Q: The target is an EthD domain-containing protein from Bacteria, and this is its sequence: MQSGVIVLYNQPKDTAAFEQYYAEKHVPLFASHAQEIGVTRVELVKFAATIDGQRPTLYRMADLRWESRAALERGIATPGFKAVAADLANFATGGVTVLIGGKTN
The binder is a nanobody, numbered here straight along its chain, and this is the starting design: QVQLVESGGGLVQAGGSLRLSCAASGFTVSDNNMHWYRQAPGKEREWVAAIYKINDETHYADSVKGRFTISRDNAKNTVYLQMNSLKPEDTAVYYCNVFVRVTADLFELYWGQGTQVTVSS
Every structure and every binding outcome discussed here is computed, not measured, and may be mistaken. Take F107Y first, in the binder's CDR3. What is the expected binding outcome relative to the best design so far, which is still the starting one?

A: Likely comparable, so the starting design stays the best. F107 packs on the target's V27, V42 and L44, and its backbone H-bonds with the backbone of V42. In the model, Y107 keeps that backbone bond and the packing on V27 but loses V42 and L44. The binder's E44, in the framework, also loses its salt bridge with the target's R74. Tyrosine is still a large aromatic, which may be why the change is tolerated.

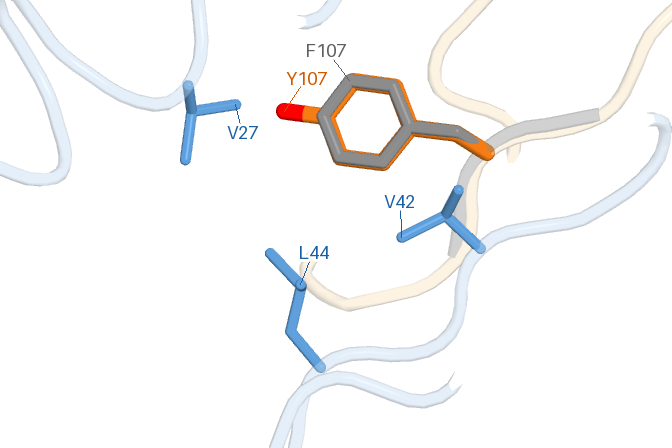
F107Y in close-up, with the old side chain in gray, the new one in orange and the target's V27, V42 and L44 in blue. Throughout, dashed lines are the polar contacts of just the one model drawn; the text goes by what most predictions agree on, which may be fewer bonds.

Q: Now two changes made together in CDR3, V102L/L106V. Quick sanity check: gain, loss or wash?

A: A gain, by prediction, and V102L/L106V becomes the best design so far. The contacts don't explain it. Position 102 has no steady contact with the target before or after. L106 packs on the target's R41 and E43, whereas V106 only grazes R41, V42 and E43. The binder's E44 again loses its salt bridge with the target's R74. Since the two changes came together, neither can be given the credit.

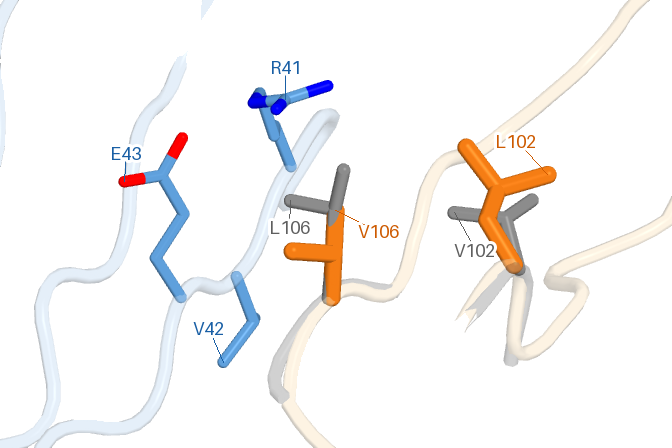
L106V and V102L in close-up, with the target's R41, V42 and E43.

Q: Stay at position 106 and try V106F. True or false: compared with the best design so far, it changes binding very little?

A: False; binding is predicted to deteriorate, so V106 stays. F106 packs on the target's R41 and E43, where V106 makes only light contact with them and with V42. More contact is therefore not a better result here. A plausible reading is that a bulky, greasy ring gains little beside two charged residues.

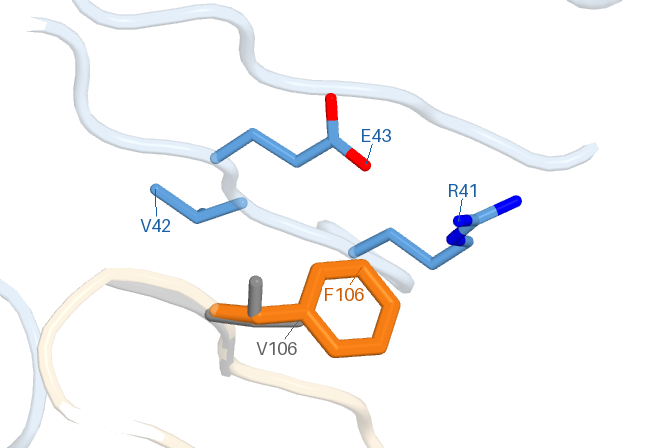
V106F in close-up, with the target's R41, V42 and E43.

Q: D105Y is next, one position along in CDR3. Would you label that variant a gain, a loss or neutral?

A: A loss, and a large one in the predictions; D105 is kept. D105 packs on the target's L44, and the two residues also pair backbone to backbone. With Y105, the model no longer settles on a reliable way for the binder to sit on the target, so there are no new contacts to read. Tyrosine is much larger than aspartate and carries no charge, and either difference might upset this tight spot.

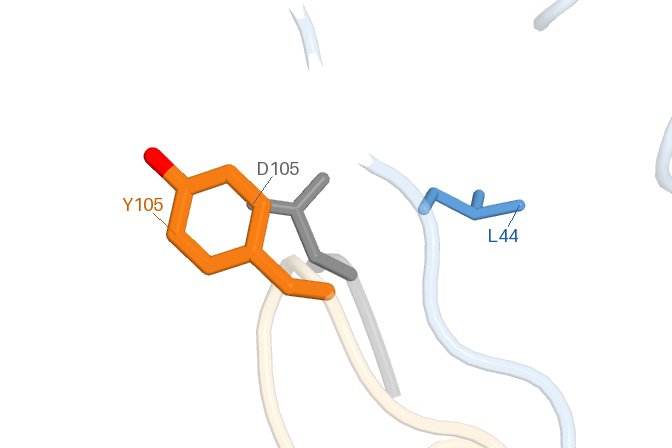
D105Y in close-up, with the target's L44.

Q: Suppose V98S were made, near the start of CDR3. Would the binder lose its grip on the target?

A: No, its grip is predicted to tighten, and V98S joins the best design so far. The residue itself only brushes the target's Q35, as valine and as serine. The new contacts appear elsewhere: the binder's H35, in CDR1, gains an H-bond to Q35, and its Y52 packs on the target's S32. Serine is smaller and more polar than valine, and either property may help beside a polar glutamine.

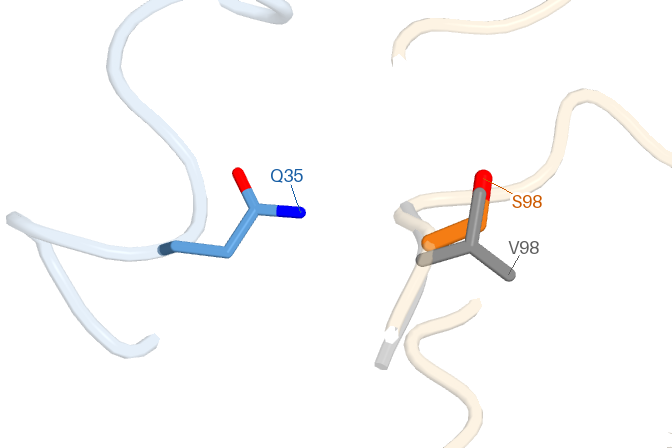
V98S in close-up, with the target's Q35.

Q: Then the neighbouring CDR3 position, with N97T. Is that change bad news for binding?

A: No, the prediction is good news, and N97T is carried forward too. N97 H-bonds to the target's Q35; T97 packs on Q35 instead. The binder's L109 also gains packing on the target's V39, while Y52 loses its contact with S32. An H-bond has been given up, yet the variant is expected to bind better. Threonine's methyl group may suit close packing here, but the mixed contacts don't prove it.

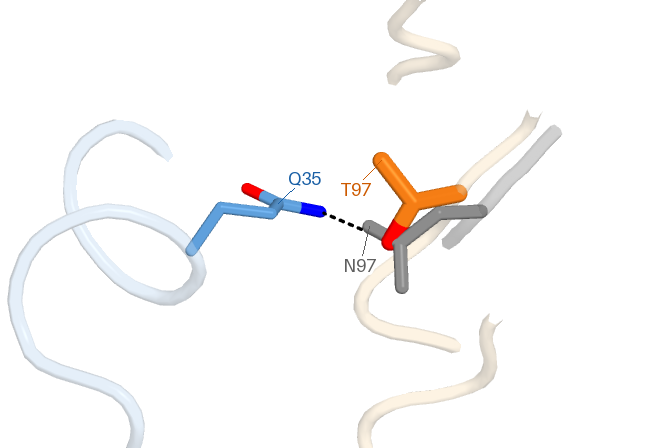
N97T in close-up, with the target's Q35.

Q: Another pair in CDR3, D105P/F107W. What outcome do you expect relative to the best design so far?

A: Likely impaired, and badly; the best design so far is unchanged. Before the changes, D105 packs on the target's L44 and pairs with its backbone, while F107 packs on V27, V42 and L44 and pairs with the backbone of V42. Afterwards the model gives no dependable placement for either new residue. Proline is a poor partner for backbone pairing, which may contribute. The pair can't show how much of the loss belongs to tryptophan.

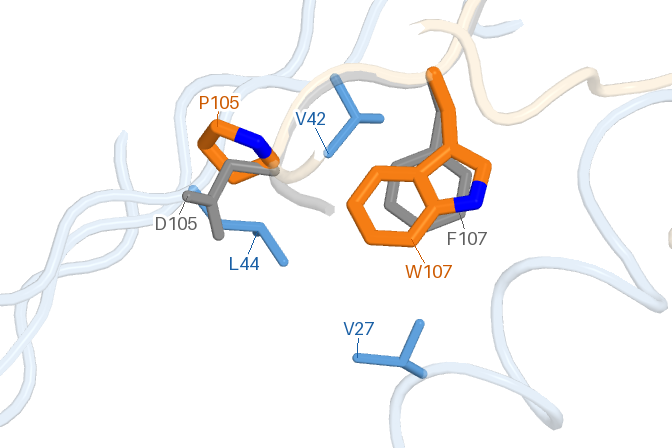
F107W and D105P in close-up, with the target's V27, V42 and L44.

Q: E108Q removes a negative charge from CDR3. Gain, loss or wash?

A: A wash, as predicted, so E108 stays. E108 packs on the target's R41 and forms a salt bridge with it. Q108 can't form a salt bridge, but it still packs on R41, H-bonds to it, and adds an H-bond to the backbone of the target's T40. Those polar contacts may make up for the missing charge.

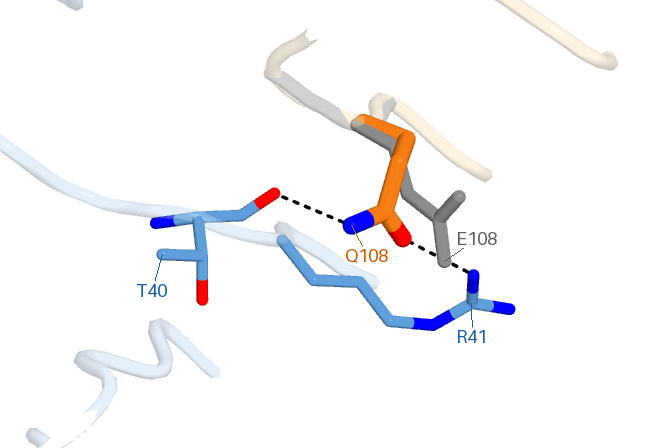
E108Q in close-up, with the target's T40 and R41.

Q: Two CDR3 changes again, F107T/L109F. True or false: binding changes very little?

A: False; binding is predicted to deteriorate sharply, and neither change is kept. F107 fills its place against the target's V27, V42 and L44, and L109 packs on Q35, V39 and T40. Each also pairs backbone to backbone, F107 with V42 and L109 with T40. For the variant, the model finds no trustworthy arrangement of either residue. Threonine is much smaller than phenylalanine and phenylalanine is bulkier than leucine, so both fits may suffer, but the two effects can't be separated.

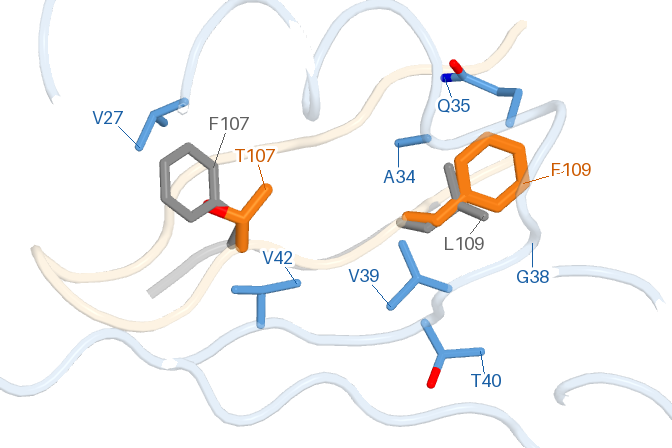
F107T and L109F laid onto the earlier design's pose, with the target's V27, A34, Q35, G38, V39, T40 and V42.

Q: Leave CDR3 for CDR1 and try H35D. How would you label that variant?

A: Neutral, according to the prediction, and H35 remains. H35 packs on the target's Q35, while the shorter D35 has only slight contact with it. Losing that packing appears to cost little. Perhaps the other binder residues around Q35 hold enough of the contact.

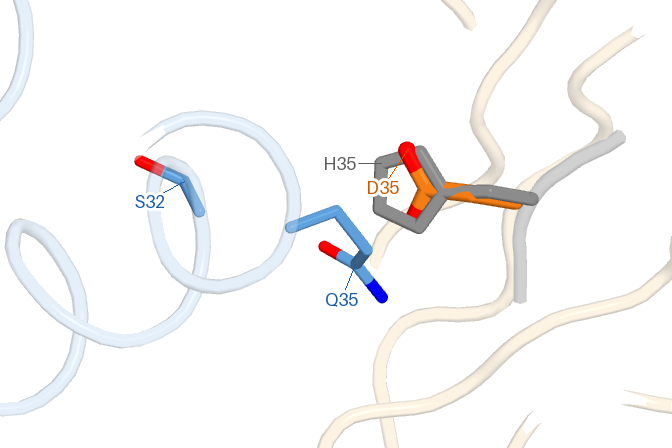
H35D in close-up, with the target's S32 and Q35.

Q: Back to position 98, now with S98T. If that variant were made, would it lose grip?

A: Yes, its grip is predicted to loosen, so S98 stays. Serine and threonine both make only light contact with the target's Q35, and no other contact change stands out. Both can H-bond, so polarity alone doesn't account for the result. Threonine is bulkier, and the likeliest inference is that this position has little room to spare.

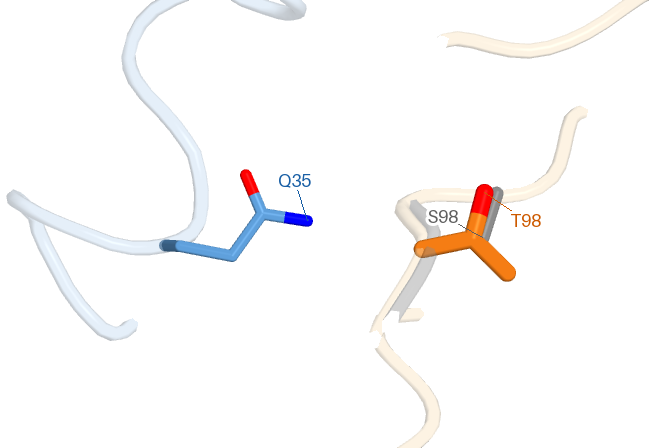
S98T in close-up, with the target's Q35.

Q: F107H returns to position 107 with another ring. Is it bad news for binding?

A: Yes, it is predicted to be bad news, and F107 is retained. H107 keeps the backbone pairing with the target's V42, but the packing on V27, V42 and L44 disappears. Histidine is aromatic too, but smaller and more polar than phenylalanine, so it probably suits these three greasy residues less well.

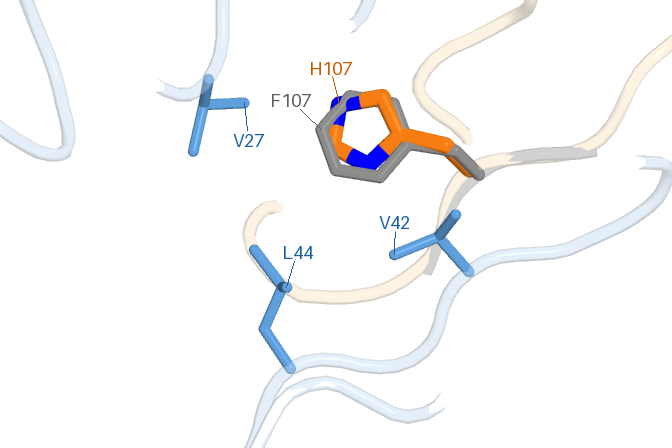
F107H in close-up, with the target's V27, V42 and L44.

Q: What is expected of A104N, also in CDR3, relative to the best design so far?

A: Likely comparable, so A104 stays. Alanine and asparagine both sit at the margin of the interface, with only a faint contact to the target's L44. A larger, polar side chain seems to be neither helped nor hindered there.

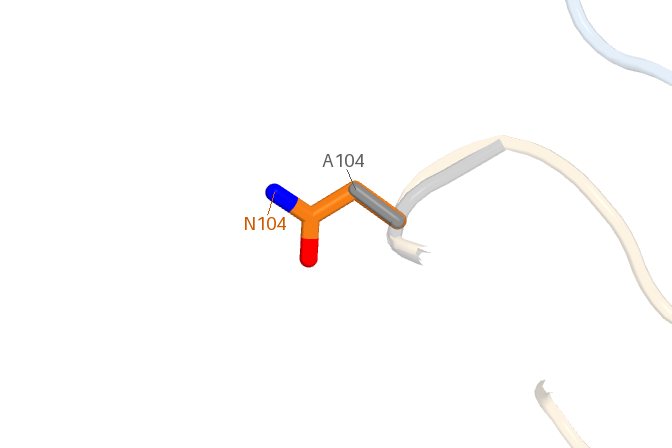
A104N in close-up, with no target residue near enough to be drawn.

Q: Now F99L, in the earlier part of CDR3. Gain, loss or wash?

A: A loss, by prediction, and F99 is kept. F99 packs on five target residues: F30, A31 and A34 in a helix, V39 in a loop and V42 in a strand. L99 keeps the three helix contacts but loses V39 and V42. Leucine is greasy but smaller and has no ring, so it probably fills this pocket less completely.

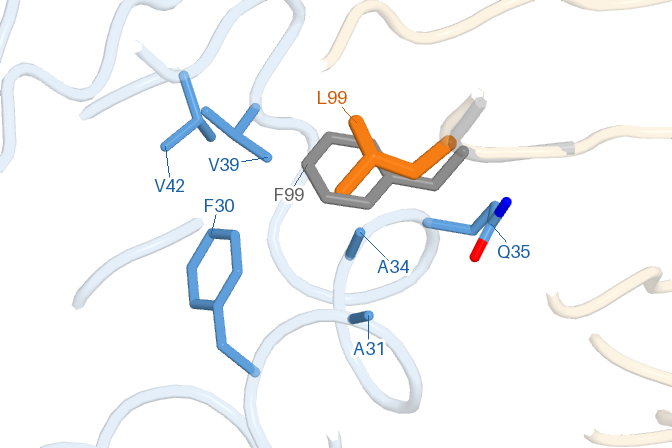
F99L in close-up, with the target's F30, A31, A34, Q35, V39 and V42.

Q: The same position with F99I. True or false: binding changes very little?

A: False; binding is predicted to deteriorate by a large margin, and F99 stays. I99 packs on the target's A34, Q35 and V39 but loses F30, A31 and V42. The disturbance spreads: T97 and L109 lose their packing on Q35, and F107 trades L44 for A31. Isoleucine also lacks the ring, and its branched shape may fit worse still than leucine's.

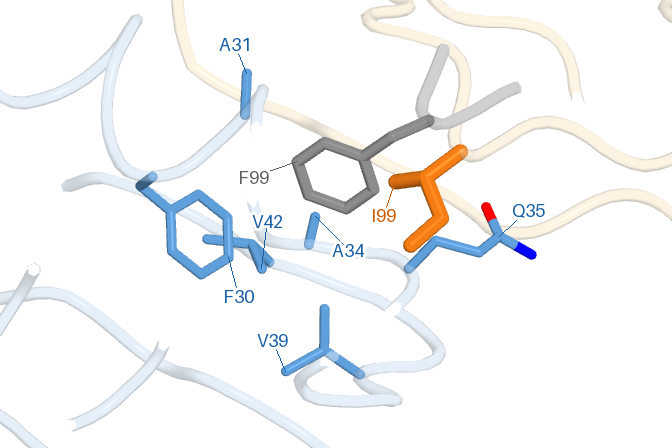
F99I in close-up, with the target's F30, A31, A34, Q35, V39 and V42.

Q: Position 98 once more, with S98Q. Gain, loss or neutral?

A: A loss, predicted to be large, so S98 is kept. Q98 touches the target's Q35 no more firmly than S98 does. Around it, T97 loses its packing on Q35 and L109 loses V39. The binder's E44 does gain an H-bond to the target's S68, and F99 gains packing on Q35, but these don't rescue the variant. Glutamine is much longer than serine, and its size may push neighbours out of place.

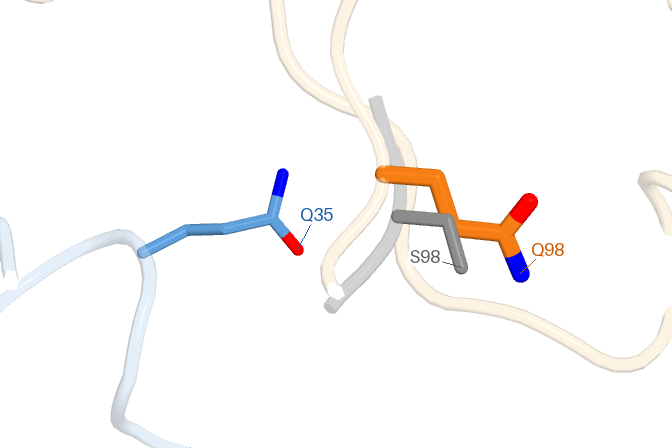
S98Q in close-up, with the target's Q35.

Q: And E108R, which reverses the charge at 108. Would that variant lose grip?

A: Yes, its grip is predicted to loosen, and E108 stays. R108 still packs on the target's R41, but the salt bridge is replaced by two positive charges close together. Their repulsion is the probable reason.

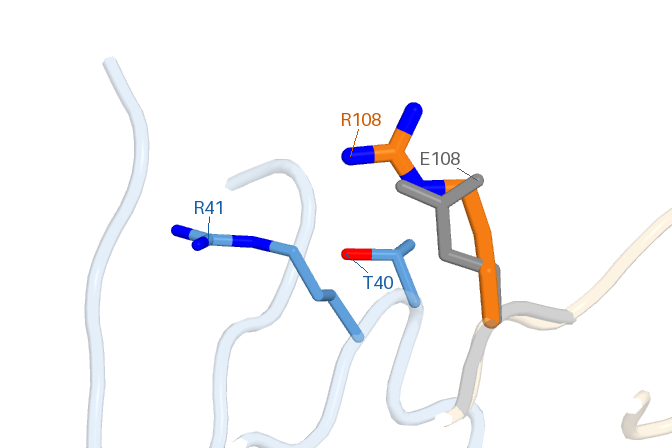
E108R in close-up, with the target's T40 and R41.

Q: Which design comes out on top, then, and how does it compare with the start?

A: The best overall carries V102L/L106V, V98S and N97T, and it is predicted to bind far better than the starting design. Its sequence is: QVQLVESGGGLVQAGGSLRLSCAASGFTVSDNNMHWYRQAPGKEREWVAAIYKINDETHYADSVKGRFTISRDNAKNTVYLQMNSLKPEDTAVYYCTSFVRLTADVFELYWGQGTQVTVSS

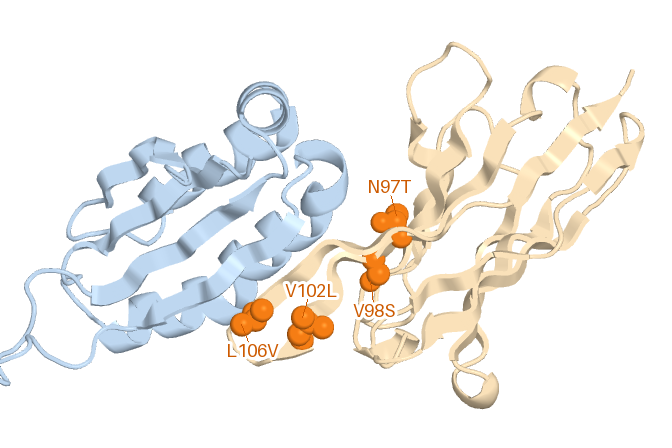
The whole final complex, with the target in pale blue, the binder in pale orange and the side chains that differ from the start as orange spheres.

Q: What does this target want from a binder?

A: The predictions favor a CDR3 that lies along the target's strand from T40 to L44 and reaches the helix beside it. Position 99 wants phenylalanine, since both smaller greasy side chains fare worse. Position 107 wants a large, mostly greasy aromatic: tyrosine is tolerated and histidine is not, while tryptophan and threonine were tried only alongside other changes. At 108, facing R41, use glutamate or glutamine and avoid a positive charge.

Keep D105, whose backbone pairs with L44; tyrosine there is predicted to be very costly, and proline failed as part of a pair. L109 is worth keeping for its contacts with Q35, V39 and T40, though its one replacement was also paired. Near Q35, position 98 wants a small serine and nothing bulkier, and threonine is favored over asparagine at 97. Valine looks better than phenylalanine at 106, but its advantage over leucine is unproven because it arrived with V102L. Positions 35 and 104 seem more forgiving, judging by one change at each.